Scientist: The target is a SET domain protein from Parachlamydiaceae: MLLVRTVVKPSTIAGMGIFADEDIKKGQAIWRYSPDTCQLITQKQFHAFVNSFHKTEQLIIQYYLTYGYYVAAADGVLILLDNARFFNHSNEPNSGGCPEASGSLGDQCSVALRDIKKGEELTESYQTYDSSVWLESLCQRYGIHHTHD

The starting binder is a nanobody: DVQLVESGGGLVQPGGSLRLSCAYSGSISSIVKMDWYRQAPGKERELVAGIISLDPNYADSTNYADSVKGRFTISRDSAKNTVYLQMNSLKPEDTAVYYCNALSVRGLVPSRYWGQGTQVTVSS

Where do they meet?

Colleague: On a largely helical surface of the target. Binder CDR2 lies against target L59, I60, Y63, Y67 and F86, while CDR3 covers target I41, F49, F53 and Y64. Binder K33 and R112 form salt bridges with target E57. Numbering runs sequentially along each chain, without an antibody scheme. All the complexes are computer models, so every binding outcome is a prediction, not a measurement.

Scientist: Take the starting binder as the parent, which any superior mutant replaces. What does K33A+D55S+G107N do?

Colleague: It is predicted to weaken binding. In CDR1, A33 gives up the salt bridge to target E57. In CDR2, S55 loses aspartate's hydrogen bond to target Y63 and salt bridge to R85. In CDR3, N107 merely keeps glycine's backbone hydrogen bond to target Q39. The lost polar contacts may be the cost.

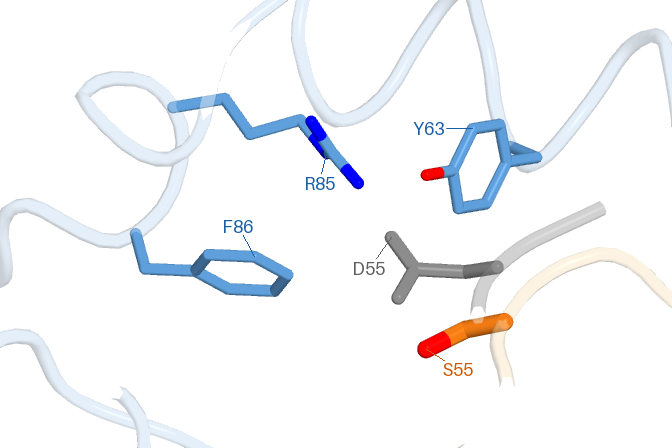
D55S near target Y63, R85 and F86, with the old side chain gray, the new one orange and target residues blue. The close-ups each come from a single predicted structure, whose polar contacts are dashed; the text goes by what most predictions agree on, which may be fewer bonds.

Scientist: And D55N+L103V?

Colleague: That mutant is far inferior by the score, and cannot be placed reliably on the target. Asparagine removes the charge that paired with target R85, and valine shortens a CDR3 side chain resting on target F53. Either could matter.

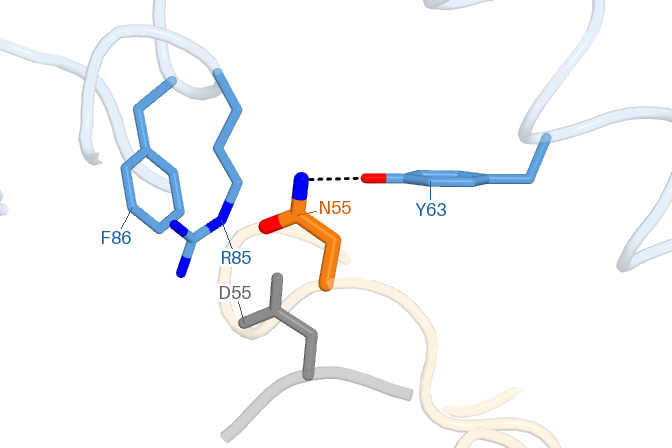
D55N beside target Y63, R85 and F86.

Scientist: How about D35L+L54V+G107Y?

Colleague: Binding is predicted to weaken sharply, again without a trustworthy arrangement. D35L removes a negative charge near target E57, which sounds helpful. But L54V trims a leucine nestled against target L59, I60 and Y63, and G107Y adds bulk beside Q39. Their effects can't be separated.

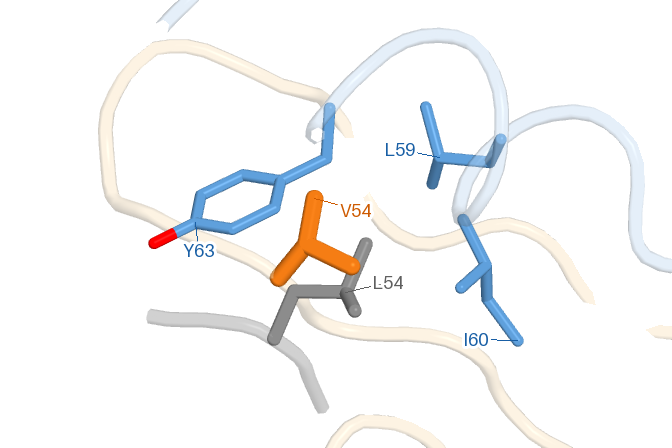
L54V with target L59, I60 and Y63.

Scientist: What happens with N57F+L108D?

Colleague: It is superior by the score and becomes the parent. Binder N57 touched target V8; phenylalanine also reaches M16 and F86, a hydrophobic patch that plausibly suits a ring. D108 stays against target I41 and F49, trading Y64 for Q45, while the backbone of binder G107 gains a hydrogen bond to Y64. Aspartate is an odd fit among such greasy neighbors, and I can't assign the gain to either swap.

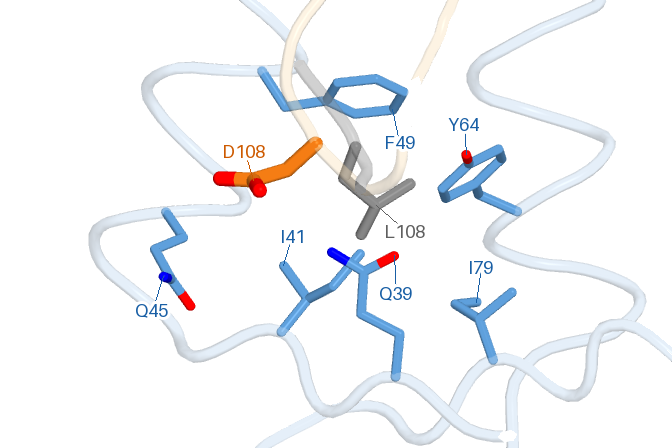
L108D among target Q39, I41, Q45, F49, Y64 and I79.

Scientist: On that parent, what about D55S+G107I?

Colleague: The prediction is weaker binding. Serine only grazes target Y63 and R85, where aspartate made polar bonds. I107 loses the backbone hydrogen bonds to target Q39 and Y64, and binder D108 leaves target I41 and F49. New hydrophobic contacts elsewhere apparently don't compensate.

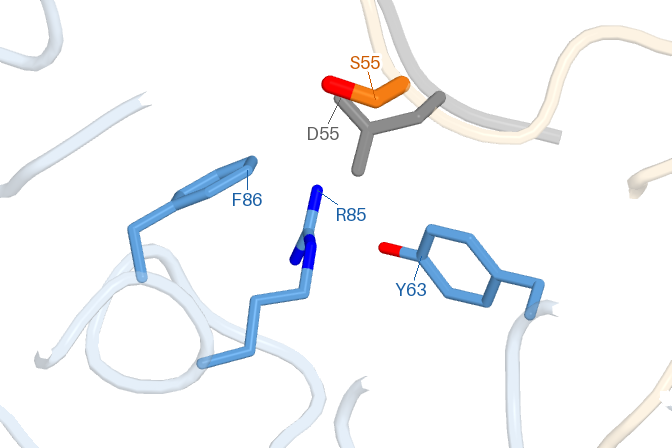
D55S near target Y63, R85 and F86.

Scientist: And G107F+P110T?

Colleague: This pair is predicted to strengthen binding, so both swaps carry forward. F107 gives up glycine's backbone hydrogen bonds but spreads its ring across target T37, C38, Q39, I79 and L81, probably covering surface that glycine left empty. Nearby in CDR3, T110 lies against target F49 and F53, where proline met S52 and F53. Either swap may contribute.

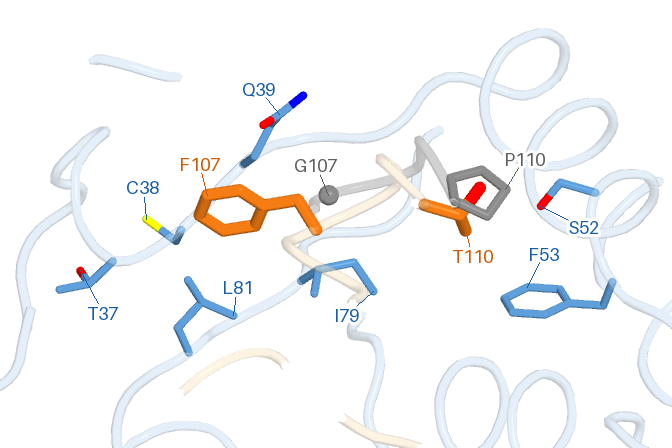
G107F and P110T with target T37, C38, Q39, S52, F53, I79 and L81.

Scientist: How does R106S+T110Q fare?

Colleague: By the score it is far inferior. Binder R106 hydrogen-bonded to the backbone of target D36 and leaned on L81; serine makes no lasting contact. Q110 bonds to target S52 but leaves F49. Binder F107 also slides off target T37, C38 and L81 toward I41 and F49, suggesting that the arginine helps position the loop.

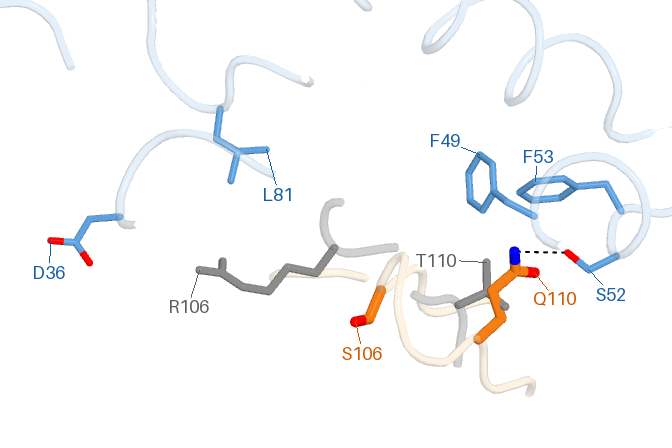
T110Q and R106S near target D36, F49, S52, F53 and L81.

Scientist: What about D55S+V105I+R106Y?

Colleague: Predicted binding weakens greatly, and no dependable complex emerges. The swaps remove the side chains bonding to target Y63 and D36, and enlarge a valine already touching target F49, F53 and Y64. Lost bonds or crowding could be responsible.

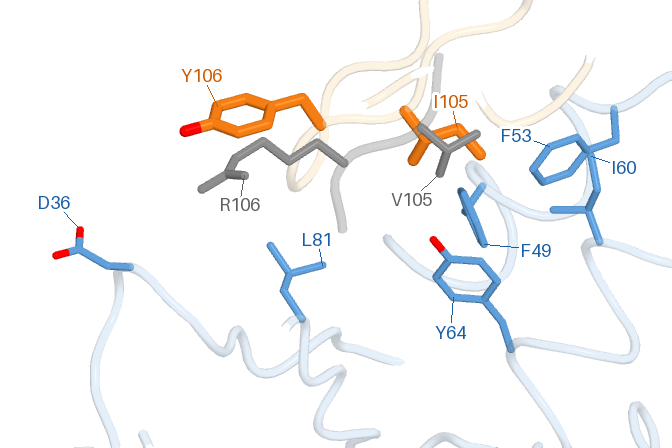
V105I and R106Y laid onto the parent's pose, with target D36, F49, F53, I60, Y64 and L81.

Scientist: And K33A+P56M+Y58H?

Colleague: It comes out superior by the score and is the new parent, though the contacts don't explain why. A33 loses the salt bridge to target E57 and a hydrogen bond to T56. In CDR2, M56 has no consistent partner, and H58 keeps tyrosine's hydrogen bond and contact with target Y67 but leaves M16. Binder D55 also loses its salt bridge to target R85. K33A appeared in an inferior mutant too, so a swap's company matters.

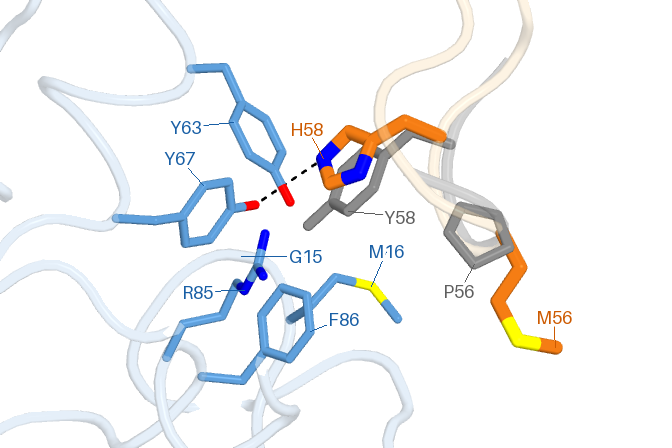
Y58H and P56M near target G15, M16, Y63, Y67, R85 and F86.

Scientist: From there, what does V32L+D55Y do?

Colleague: It is predicted to weaken binding. In CDR1, L32 gains contact with target I60 and Y64. But Y55 loses the hydrogen bond to target Y63, and binder F57 comes away from target V8 and F86. The bulky tyrosine may unsettle CDR2.

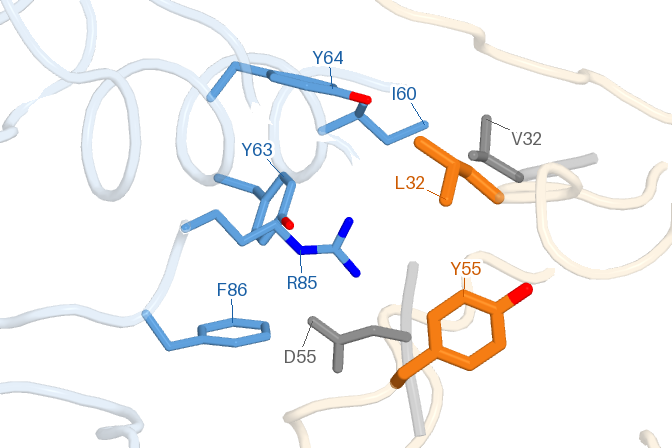
D55Y and V32L with target I60, Y63, Y64, R85 and F86.

Scientist: How about H58Y+F107N+D108L?

Colleague: That one is inferior by the score. Y58 keeps the bond to target Y67 and adds contact with Y63, while L108 extends to target Q39, Y64 and I79. However, N107 only brushes target Q39, and binder R106 loses target D36 and L81. Losing the ring and the arginine's hold probably outweighs the gains.

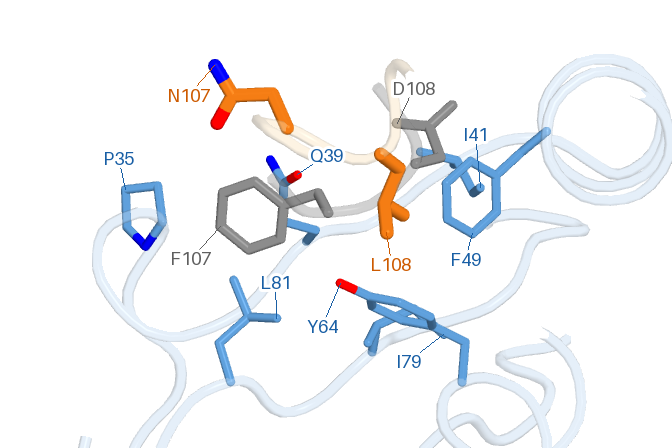
D108L and F107N among target P35, Q39, I41, F49, Y64, I79 and L81.

Scientist: What happens with D35K+F57N+F107Y?

Colleague: A large weakening of binding is predicted, with no convincing placement. Lysine might have complemented target E57, but N57 removes the ring against target V8, M16 and F86, and Y107 adds a hydroxyl to the ring near target I79 and L81. No single cause can be identified.

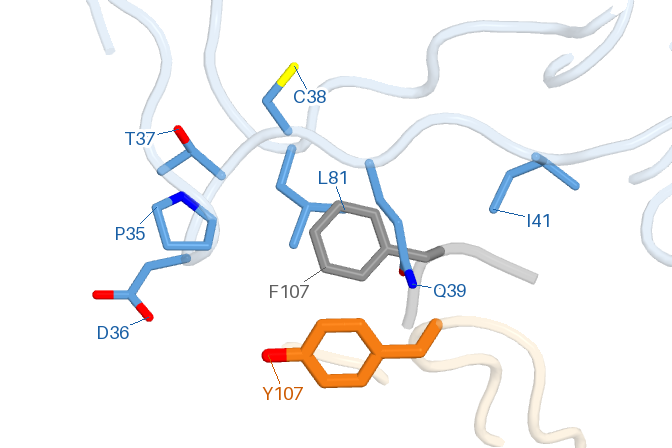
F107Y laid onto the parent's pose, with target P35, D36, T37, C38, Q39, I41 and L81.

Scientist: And F57V+R106A+R112K?

Colleague: It is far inferior by the score, and the binder sits differently. Its R112, in CDR3, bonded to the backbone of target S52, touched H54 and paired with E57. Lysine keeps the charge, yet ends up skimming target M16 and F86. V57 and A106 also lose their partners, so several anchors seem to go together.

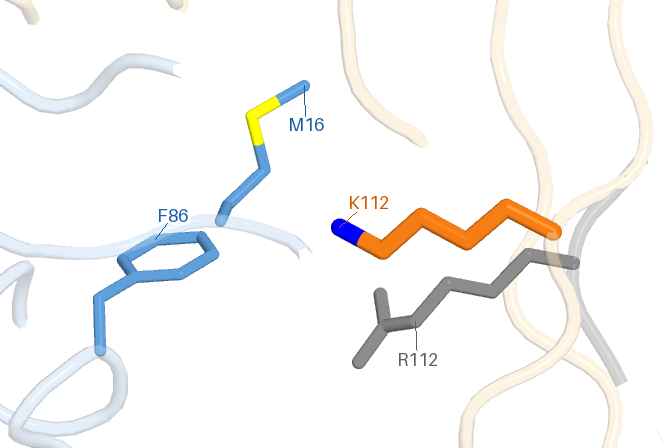
R112K near target M16 and F86, with the old binder laid onto the new pose.

Scientist: What about R106P+D108N?

Colleague: This mutant is predicted to weaken binding considerably. Proline cannot supply arginine's hydrogen bond to target D36, and it restricts the backbone. N108 bonds to target Q39 and keeps I41 but leaves F49. Binder F107 loses target T37 and C38, again suggesting that it depends on its neighbor.

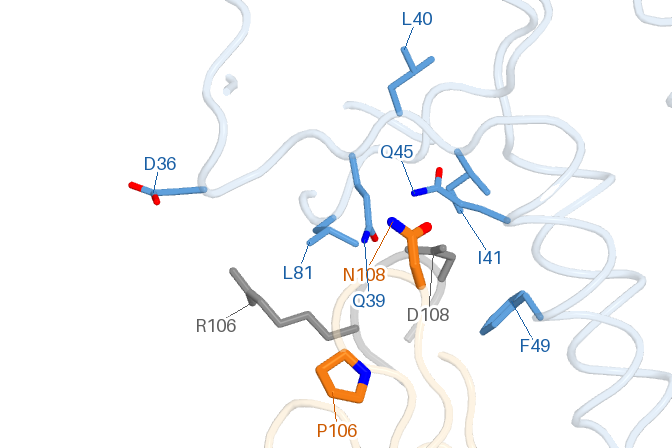
D108N and R106P with target D36, Q39, L40, I41, Q45, F49 and L81.

Scientist: How does F57I+R112S fare?

Colleague: The score marks it as far inferior, and the model finds no credible way to seat it. Isoleucine is hydrophobic but lacks a flat ring to lay against target M16 and F86. Serine has neither the reach nor the charge for target E57. Both changes may hurt.

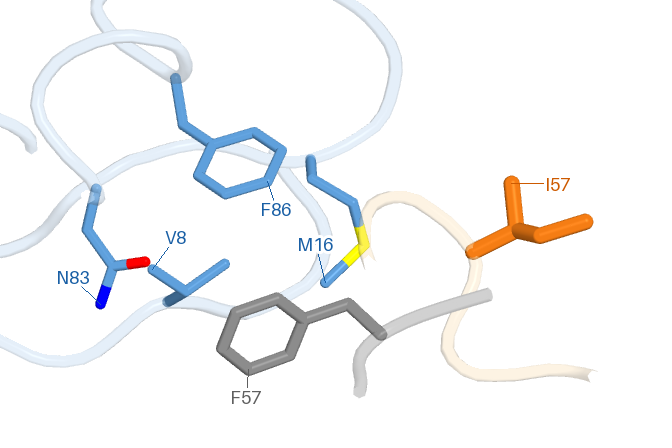
F57I laid onto the parent's pose, with target V8, M16, N83 and F86.

Scientist: And R106K+R112L?

Colleague: Much weaker binding is predicted, in a changed orientation. K106 leaves target D36 and L81 and just grazes L59 and Q62, while L112 has no stable partner. Positive charge at binder 106 doesn't preserve the arrangement, at least with the other arginine gone.

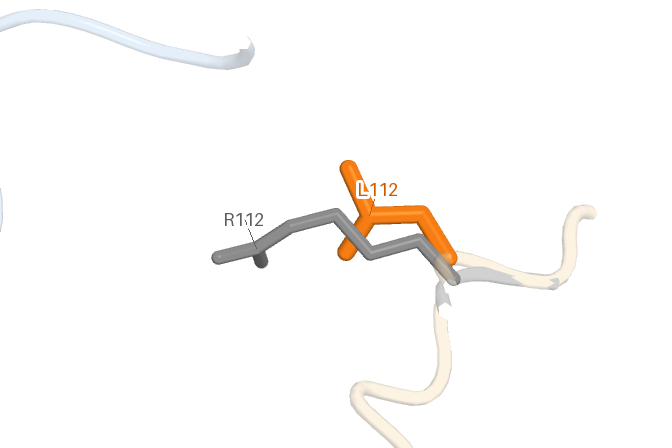
R112L with the old binder laid onto the new pose, where no target residue is close enough to draw.

Scientist: What does F57L+D108Y do?

Colleague: It is far inferior by the score. Y108 adds target F46, Y64 and I79 to its contacts, but L57 abandons target V8, M16 and F86 for L59. Binder H58 also loses target Y67, and D55 no longer rests against target Y63. Extra burial in CDR3 apparently can't offset a displaced CDR2.

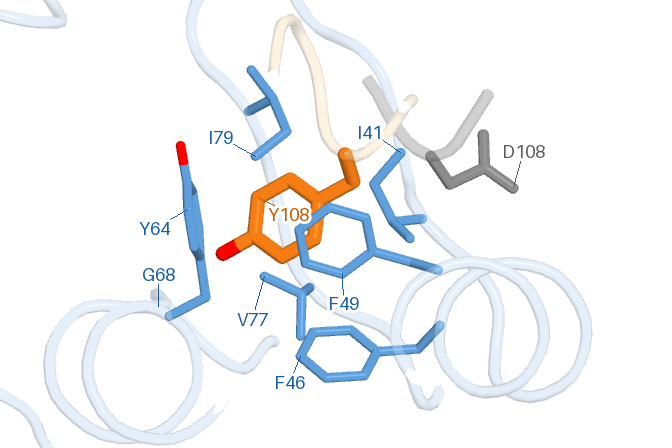
D108Y among target I41, F46, F49, Y64, G68, V77 and I79.

Scientist: Which design is best overall?

Colleague: The one carrying K33A+P56M+N57F+Y58H+G107F+L108D+P110T. It is far superior to the start by the score, with a confidently predicted interface.

Its sequence is: DVQLVESGGGLVQPGGSLRLSCAYSGSISSIVAMDWYRQAPGKERELVAGIISLDMFHADSTNYADSVKGRFTISRDSAKNTVYLQMNSLKPEDTAVYYCNALSVRFDVTSRYWGQGTQVTVSS

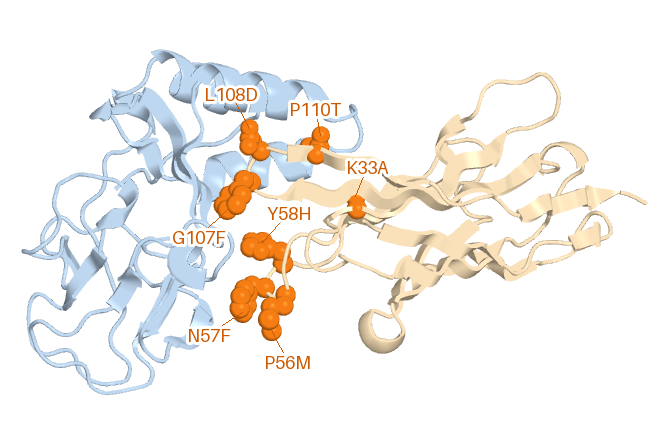
The final complex, with the target pale blue, the binder pale orange and side chains that differ from the start as orange spheres.

Scientist: So what does this target want from a binder?

Colleague: The predictions favor hydrophobic coverage held by polar anchors, though every mutant combines swaps, so individual roles are inferences.

In CDR2, they favor phenylalanine at binder 57 against target V8, M16 and F86, and aliphatic I52 and L54 against target L59 and I60. Binder D55 supplies a hydrogen bond to target Y63, and H58, like tyrosine there, supplies one to target Y67.

In CDR3, they favor phenylalanine at binder 107, over target T37 to Q39, I79 and L81. Binder L103, V105 and T110 together cover target F49 and F53, and the compact D108 sits by target I41. Arginines flank this stretch, with binder R106 reaching the target's D36 backbone, and binder R112 its S52 backbone and E57.

The predictions argue against replacing either arginine, binder D55, or the phenylalanines at 57 and 107 once present, since every mutant that does so is inferior. They also discourage adding bulk at binder 32 or 108 just to gain contacts, if that comes at the expense of those anchors.